The site considered here, on an ABM domain-containing protein, posed a problem of mixed chemistry. A helical stretch rich in charged side chains ran into a small nonpolar patch, with acidic loops nearby, so a binder had to cover hydrocarbon while accommodating the charges around it. All structures were predicted, and effects on binding were computed from them rather than measured.

Target sequence: MIRVLIERHIAETLESAYEVRARKVLQQAVSAPGFISGETLVDARDPNHRLTLSNWRSEMDWDHWYRSEERKELMAELVPMMDQDETITVLFQS

Starting minibinder, 88 residues: NKKEKLKNYLKYLRRLARVYEKYIKNGYDSNNKKVLKVMEEMLEEALGEIDYYKEQMKDDPDAQDLLETLEKRLRRLLRRIRRKKRKQ

Co-folded model of the target and the binder:
């Protein structure tokens, strides 16, 4: 089992547009092979700093979802709503 | 106020263009028809919104120049995307 931390920063005034699209990405990820669980978090000091912490059966299952056509299509709408590139950290339980 | 809304909108347009230009230039996926269709729809929506802002800012020549510059950039990008879709 692995964990994936995704950090994103929403461009000012695009919060509603971001949230609609980010929800679609998560809904599709929930159906991907190897998805276990996930949660969305908001930075207490910057409400436009959003984090997703998810658990996957394997790094291979995560990579397959990350590179999937379904994710790429949804991300084409989402990325313009962010003012920075997303940061992805793949983690193992210690 | 109108100037703050325009500033935020211009930042969005520049970001939209940069993201899609990078996708077309650098990806082995740059010919993915479904992704290109999403990009086309996003650009068409943005071009429609530019017409709205041109009217709202019609008495501001600097705003007109900025909107026209970005409009030309987005139209060039849209033509590239449509050409790539046809070649698949």

In the starting model, the binder's first helix laid Y12, L16, V19 and Y20 over the target's V79, P80 and M81, while R15 and Y20 hydrogen-bonded to target backbone. Binder K34, V35, V38 and M42, on the third helix, lay along the target from K72 to E77, and the loop residue N32 hydrogen-bonded to target E69. Each trial edited the binder and was compared with the baseline, the best design up to that point.

The first trial, N8->F/Y28->E, was predicted to bind better and became the baseline. In the first helix, N8 had only grazed target E12 and T13, whereas the larger phenylalanine rested against both. In the second, Y28 had brushed target K72, and E28 made no lasting contact. Binder D29 also ceased to lie near the like-charged target E69. Added packing and reduced repulsion were both plausible contributors.

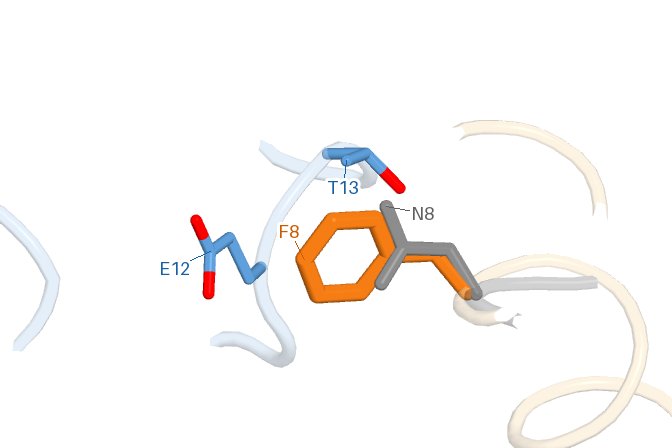
N8->F beside target E12 and T13, with the old side chain gray, the new one orange and target residues blue. Only one of the repeated predictions is pictured each time, with dashes for its possible hydrogen bonds; the description keeps to bonds found in a majority of the models.

R15->K/N32->Q/K34->H ranked far lower, and the model could not place it reliably. The edits altered the binder's hydrogen bonds to the backbone of target P80 and M82, its bond to E69 and its contact with E73. Lysine keeps arginine's charge but lacks its broad array of hydrogen-bond donors, which may have mattered.

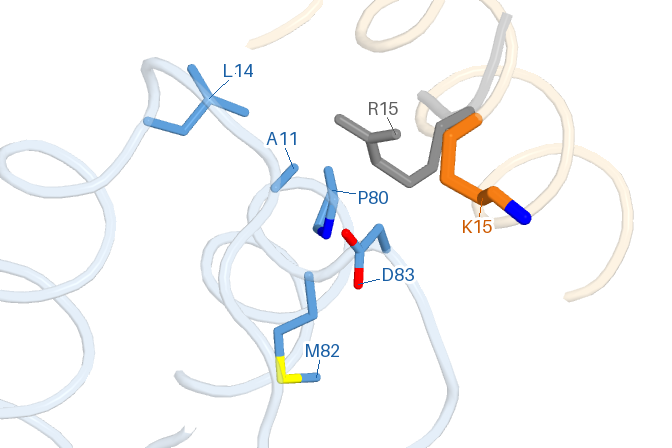
R15->K laid onto the baseline pose, near target P80, M82 and D83.

With L70->Q/Q88->L, the ranking was essentially unchanged, and the baseline stayed. Neither position, one in the fourth helix and one at the chain's end, engaged the target before or after.

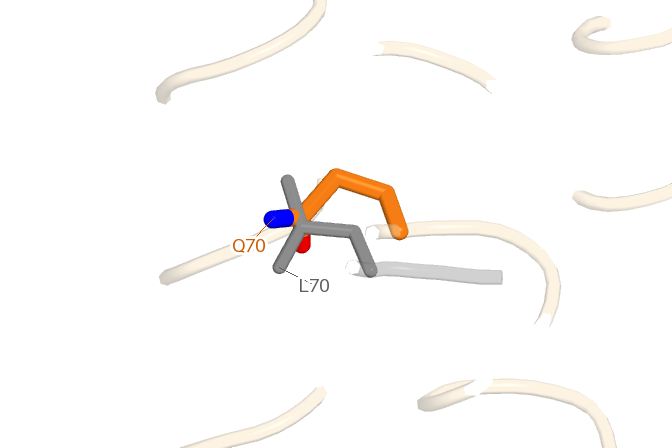
L70->Q, with no target residue close enough to draw.

Y12->L/L16->V/N32->Q was less likely to bind, by the model. Y12 had covered target L14, P80 and M81, L16 had touched P80, and N32 had bonded to E69; none of the replacements held a contact. The binder shifted, taking F8 off the target and exchanging the R15 bond to M82 backbone for contacts that included a salt bridge to target D83. The smaller side chains at 12 and 16 probably left the nonpolar patch poorly covered.

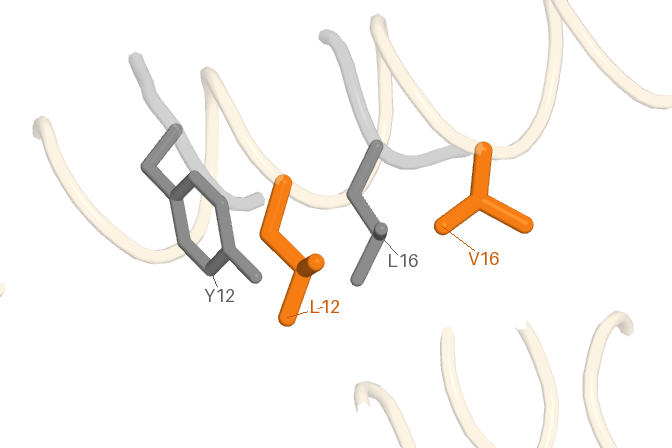
Y12->L/L16->V with the old binder laid onto the new pose and no target residue close enough to draw.

Predicted binding was far worse for Y12->Q/L16->F/V35->R. Q12 merely skimmed target T13, F16 lost P80 despite its size, and R35 lay against target A76 where valine had met K72 and E73. In the shifted pose, binder R15 and Y20 lost their bonds to the backbone of M82 and A76, suggesting that these bonds depended on the surrounding fit.

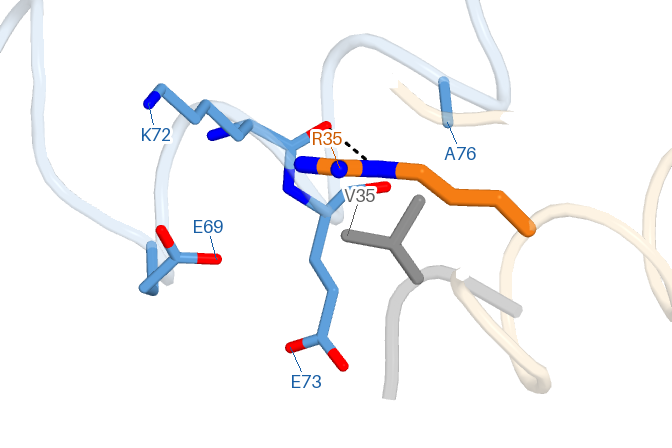
V35->R near target E69, K72, E73 and A76.

F8->W/Y20->V/N32->M ranked far below the baseline, with no dependable placement. Tryptophan enlarged the ring facing target E12 and T13, while valine and methionine removed the groups that had bonded to target A76 backbone and E69. Losing these polar anchors was a likely cost, although the tryptophan's share was unknown.

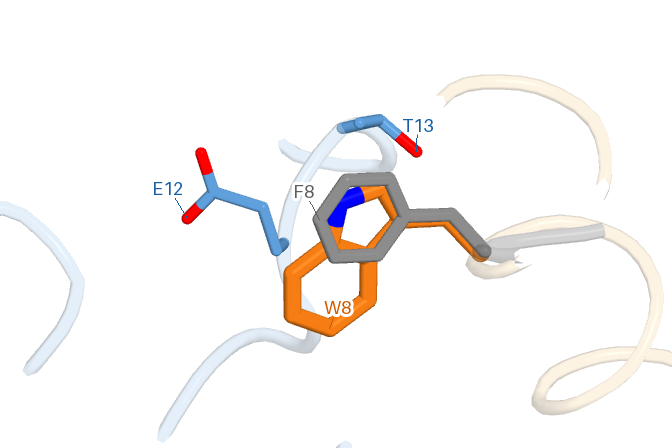
F8->W beside target E12 and T13.

V35->I/L77->V was about as likely to bind as the baseline, by the model, and was not kept. Isoleucine, branched like valine but one carbon larger, met the same target residues, K72 and E73. Binder position 77, in the fourth helix, stayed out of the interface.

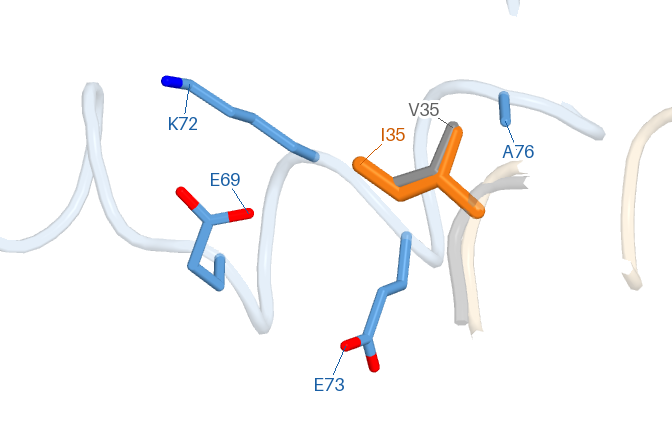
V35->I near target K72, E73 and A76.

F8->R/K34->E was predicted to bind far worse. R8 retained the contacts with target E12 and T13 and added a salt bridge to E12, while E34 lay against target E73 as lysine had. Setting one glutamate beside another may have been costly, and an exposed salt bridge may have been a poor substitute for the ring.

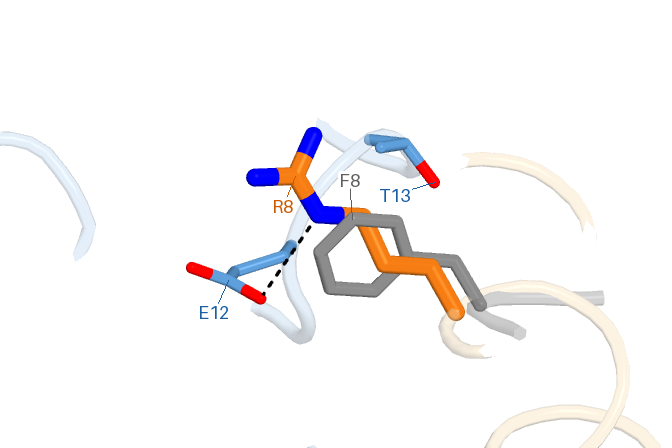
F8->R beside target E12 and T13.

The ranking fell far for F8->Y/Y12->I, whose position on the target was uncertain. The first edit only added a hydroxyl to the ring beside target E12 and T13. The second, arguably the greater disturbance, put a short branched side chain where tyrosine had spanned target L14, P80 and M81.

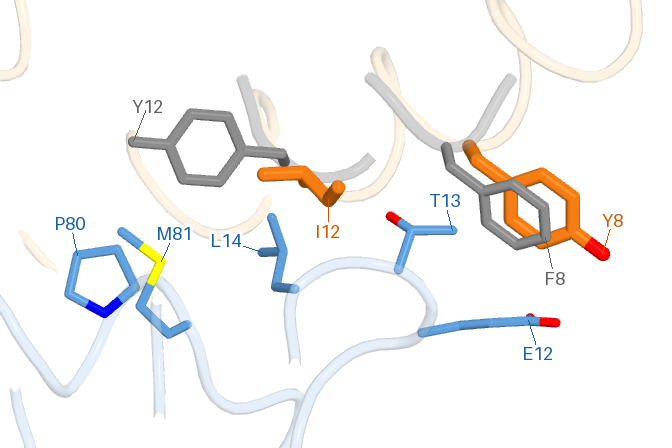
Y12->I/F8->Y near target E12, T13, L14, P80 and M81.

By the model, V19->R/V35->R/M42->L was far less likely to bind, and no reliable complex emerged. The valines had sat against target V79 and against K72 and E73, and methionine against E77. Long, charged arginines were presumably ill suited to places filled by compact hydrocarbon.

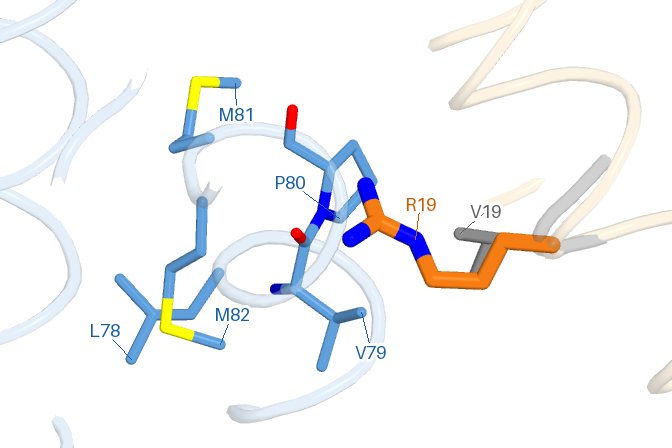
V19->R laid onto the baseline pose, near target V79 and P80.

R15->H/V38->I/M42->A ranked much lower and could not be positioned with confidence. Histidine probably lacked arginine's reach to the backbone of target P80 and M82. In the third helix, isoleucine added bulk against target A76 and E77 while alanine withdrew it from E77.

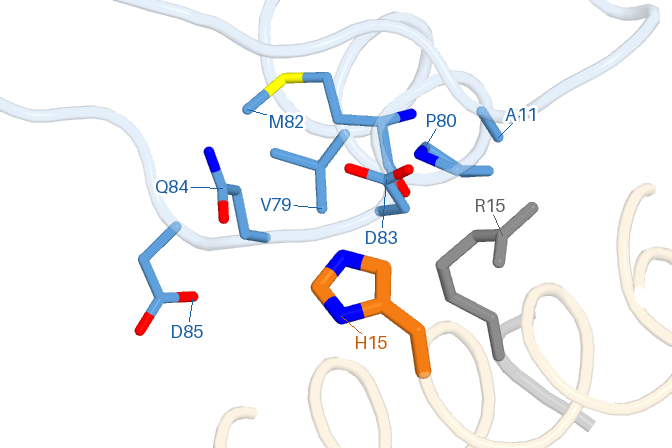
R15->H near target P80, M82 and D83.

For F8->R/N32->D, predicted binding was far worse. R8 again formed a salt bridge with target E12 and touched T13. Where asparagine had hydrogen-bonded to target E69, aspartate placed a negative charge near both E69 and E73. Repulsion was a reasonable explanation, though the arginine was also common to this trial and the earlier F8->R/K34->E.

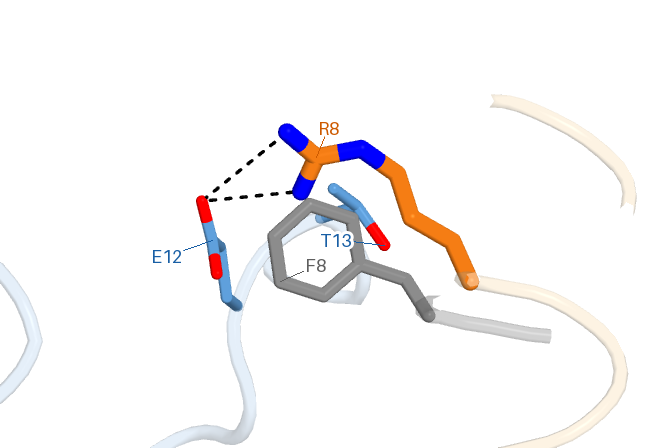
F8->R with target E12 and T13.

Y12->M/N32->K/V38->L also ranked far lower. M12 lost the nonpolar patch, and K32 found no steady partner despite the acidic target residues nearby. L38 met target P80 instead of A76 and E77. As the binder moved, L16 left P80, and R15 and Y20 lost their bonds to M82 and A76 backbone. A new bond from binder R18 to M82 backbone apparently did not compensate.

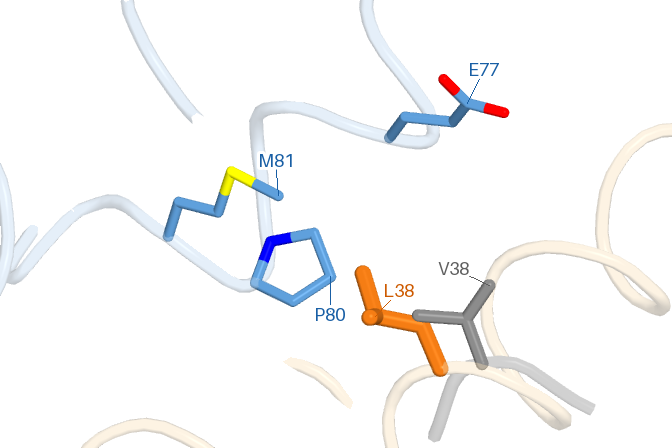
V38->L with the old binder laid onto the new pose, near target E77, P80 and M81.

V19->P/Y20->Q/V38->A was predicted to bind much worse, leaving its pose unresolved. Proline, replacing the valine against target V79, may have distorted the first helix. Glutamine removed the ring over target P80, and alanine offered less surface to A76 and E77.

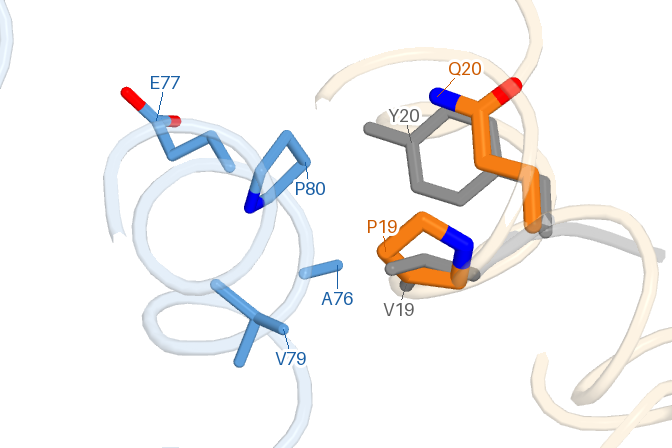
Y20->Q/V19->P laid onto the baseline pose, near target A76, E77, V79 and P80.

The model rated Y12->I/M42->R far less likely to bind and gave it no trustworthy orientation. Arginine might have paired with target E77, which methionine had touched, but no such pairing could be established. Isoleucine at 12 had now accompanied large losses with different partner edits, pointing to the missing tyrosine without isolating it.

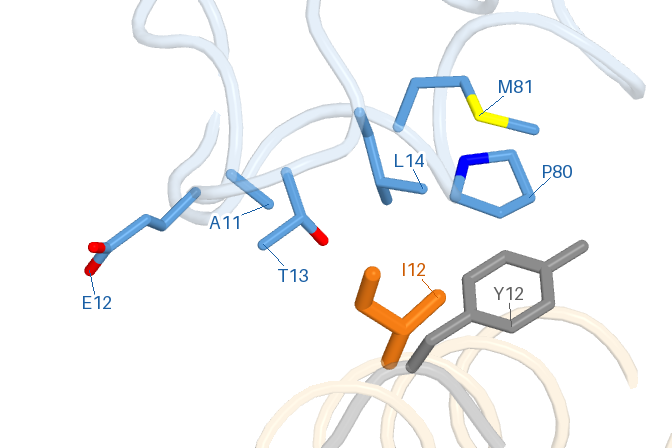
Y12->I laid onto the baseline pose, near target L14, P80 and M81.

R15->Y/V19->A/Y20->F fell far down the ranking, again without a reliable fit. The edits removed the arginine that bonded to target P80 and M82 backbone, trimmed the contact with V79, and deleted the hydroxyl available to A76 backbone. Aromatic bulk at 15 and 20 seemed insufficient to hold this combination in place.

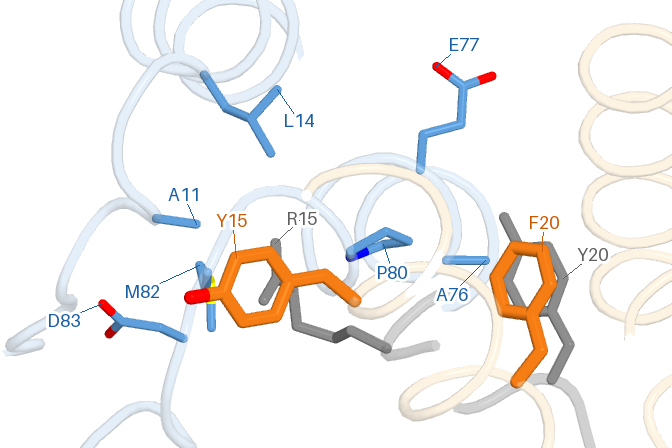
R15->Y/Y20->F near target A76, P80, M82 and D83.

D29->M/V35->I/E49->A was predicted to bind better and was adopted as the baseline. I35 kept valine's contacts with target K72 and E73, and positions 29 and 49 had no steady target contact before or after. Elsewhere, binder R15, V19 and Y23 gained contact with target D83, P80 and A76, respectively, while Y12 lost M81. Since V35->I had been neutral alongside L77->V, removing acidic residues from a binder facing an acidic surface may have helped, but the contacts did not settle the cause.

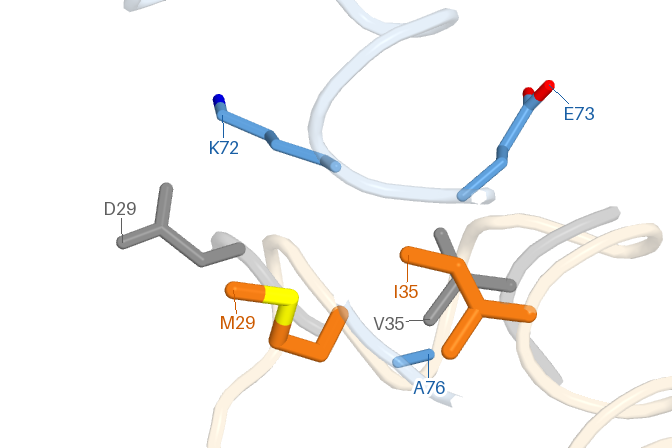
V35->I/D29->M near target K72, E73 and A76.

Against this baseline, Y12->K/R15->G/N32->L ranked far lower and had no credible pose. Lysine brought charge to the position covering target L14 and P80. Glycine removed the side chain that touched P80 and D83 and bonded to M82 backbone, and leucine could not reproduce the hydrogen bonds to E69 and E73.

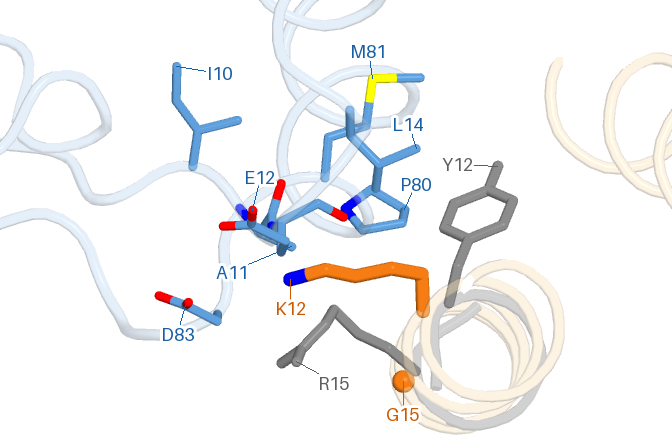
Y12->K/R15->G laid onto the baseline pose, near target L14, P80 and D83.

The best design overall therefore carried N8->F/Y28->E/D29->M/V35->I/E49->A. It ranked far higher than the start, with a confidently predicted interface in which binder E28 formed a salt bridge to target K72.

Final sequence: NKKEKLKFYLKYLRRLARVYEKYIKNGEMSNNKKILKVMEEMLEEALGAIDYYKEQMKDDPDAQDLLETLEKRLRRLLRRIRRKKRKQ

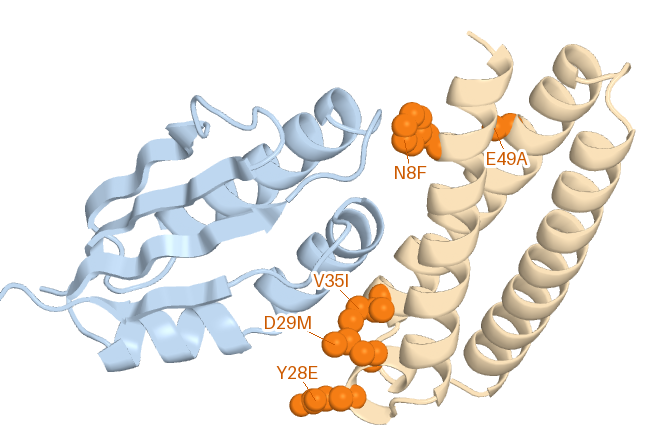
The final complex, with the target pale blue, the binder pale orange and side chains that differ from the start as orange spheres.

The predictions favored a binder that enclosed target V79 and P80 with the aromatic Y12 and Y20 and the aliphatic L16 and V19, extended by F8 against target E12 and T13 and Y23 against A76. They also favored specific hydrogen-bond donors: binder R15 for target M82 backbone, Y20 for A76 backbone, and a short, neutral N32 for E69 and E73. Along the target's charged helix, the preferred arrangement had valine or isoleucine at binder position 35, with K34, V38 and M42 retained.

Because edits came in groups, these preferences were inferences. Every variant that replaced binder Y12, R15, Y20 or N32 ranked lower, making them the positions to preserve first. The predictions also argued against acids at binder positions 32 and 34, facing target E69 and E73, and against arginine in place of the nonpolar side chains at 8, 19, 35 and 42, even where a salt bridge was available.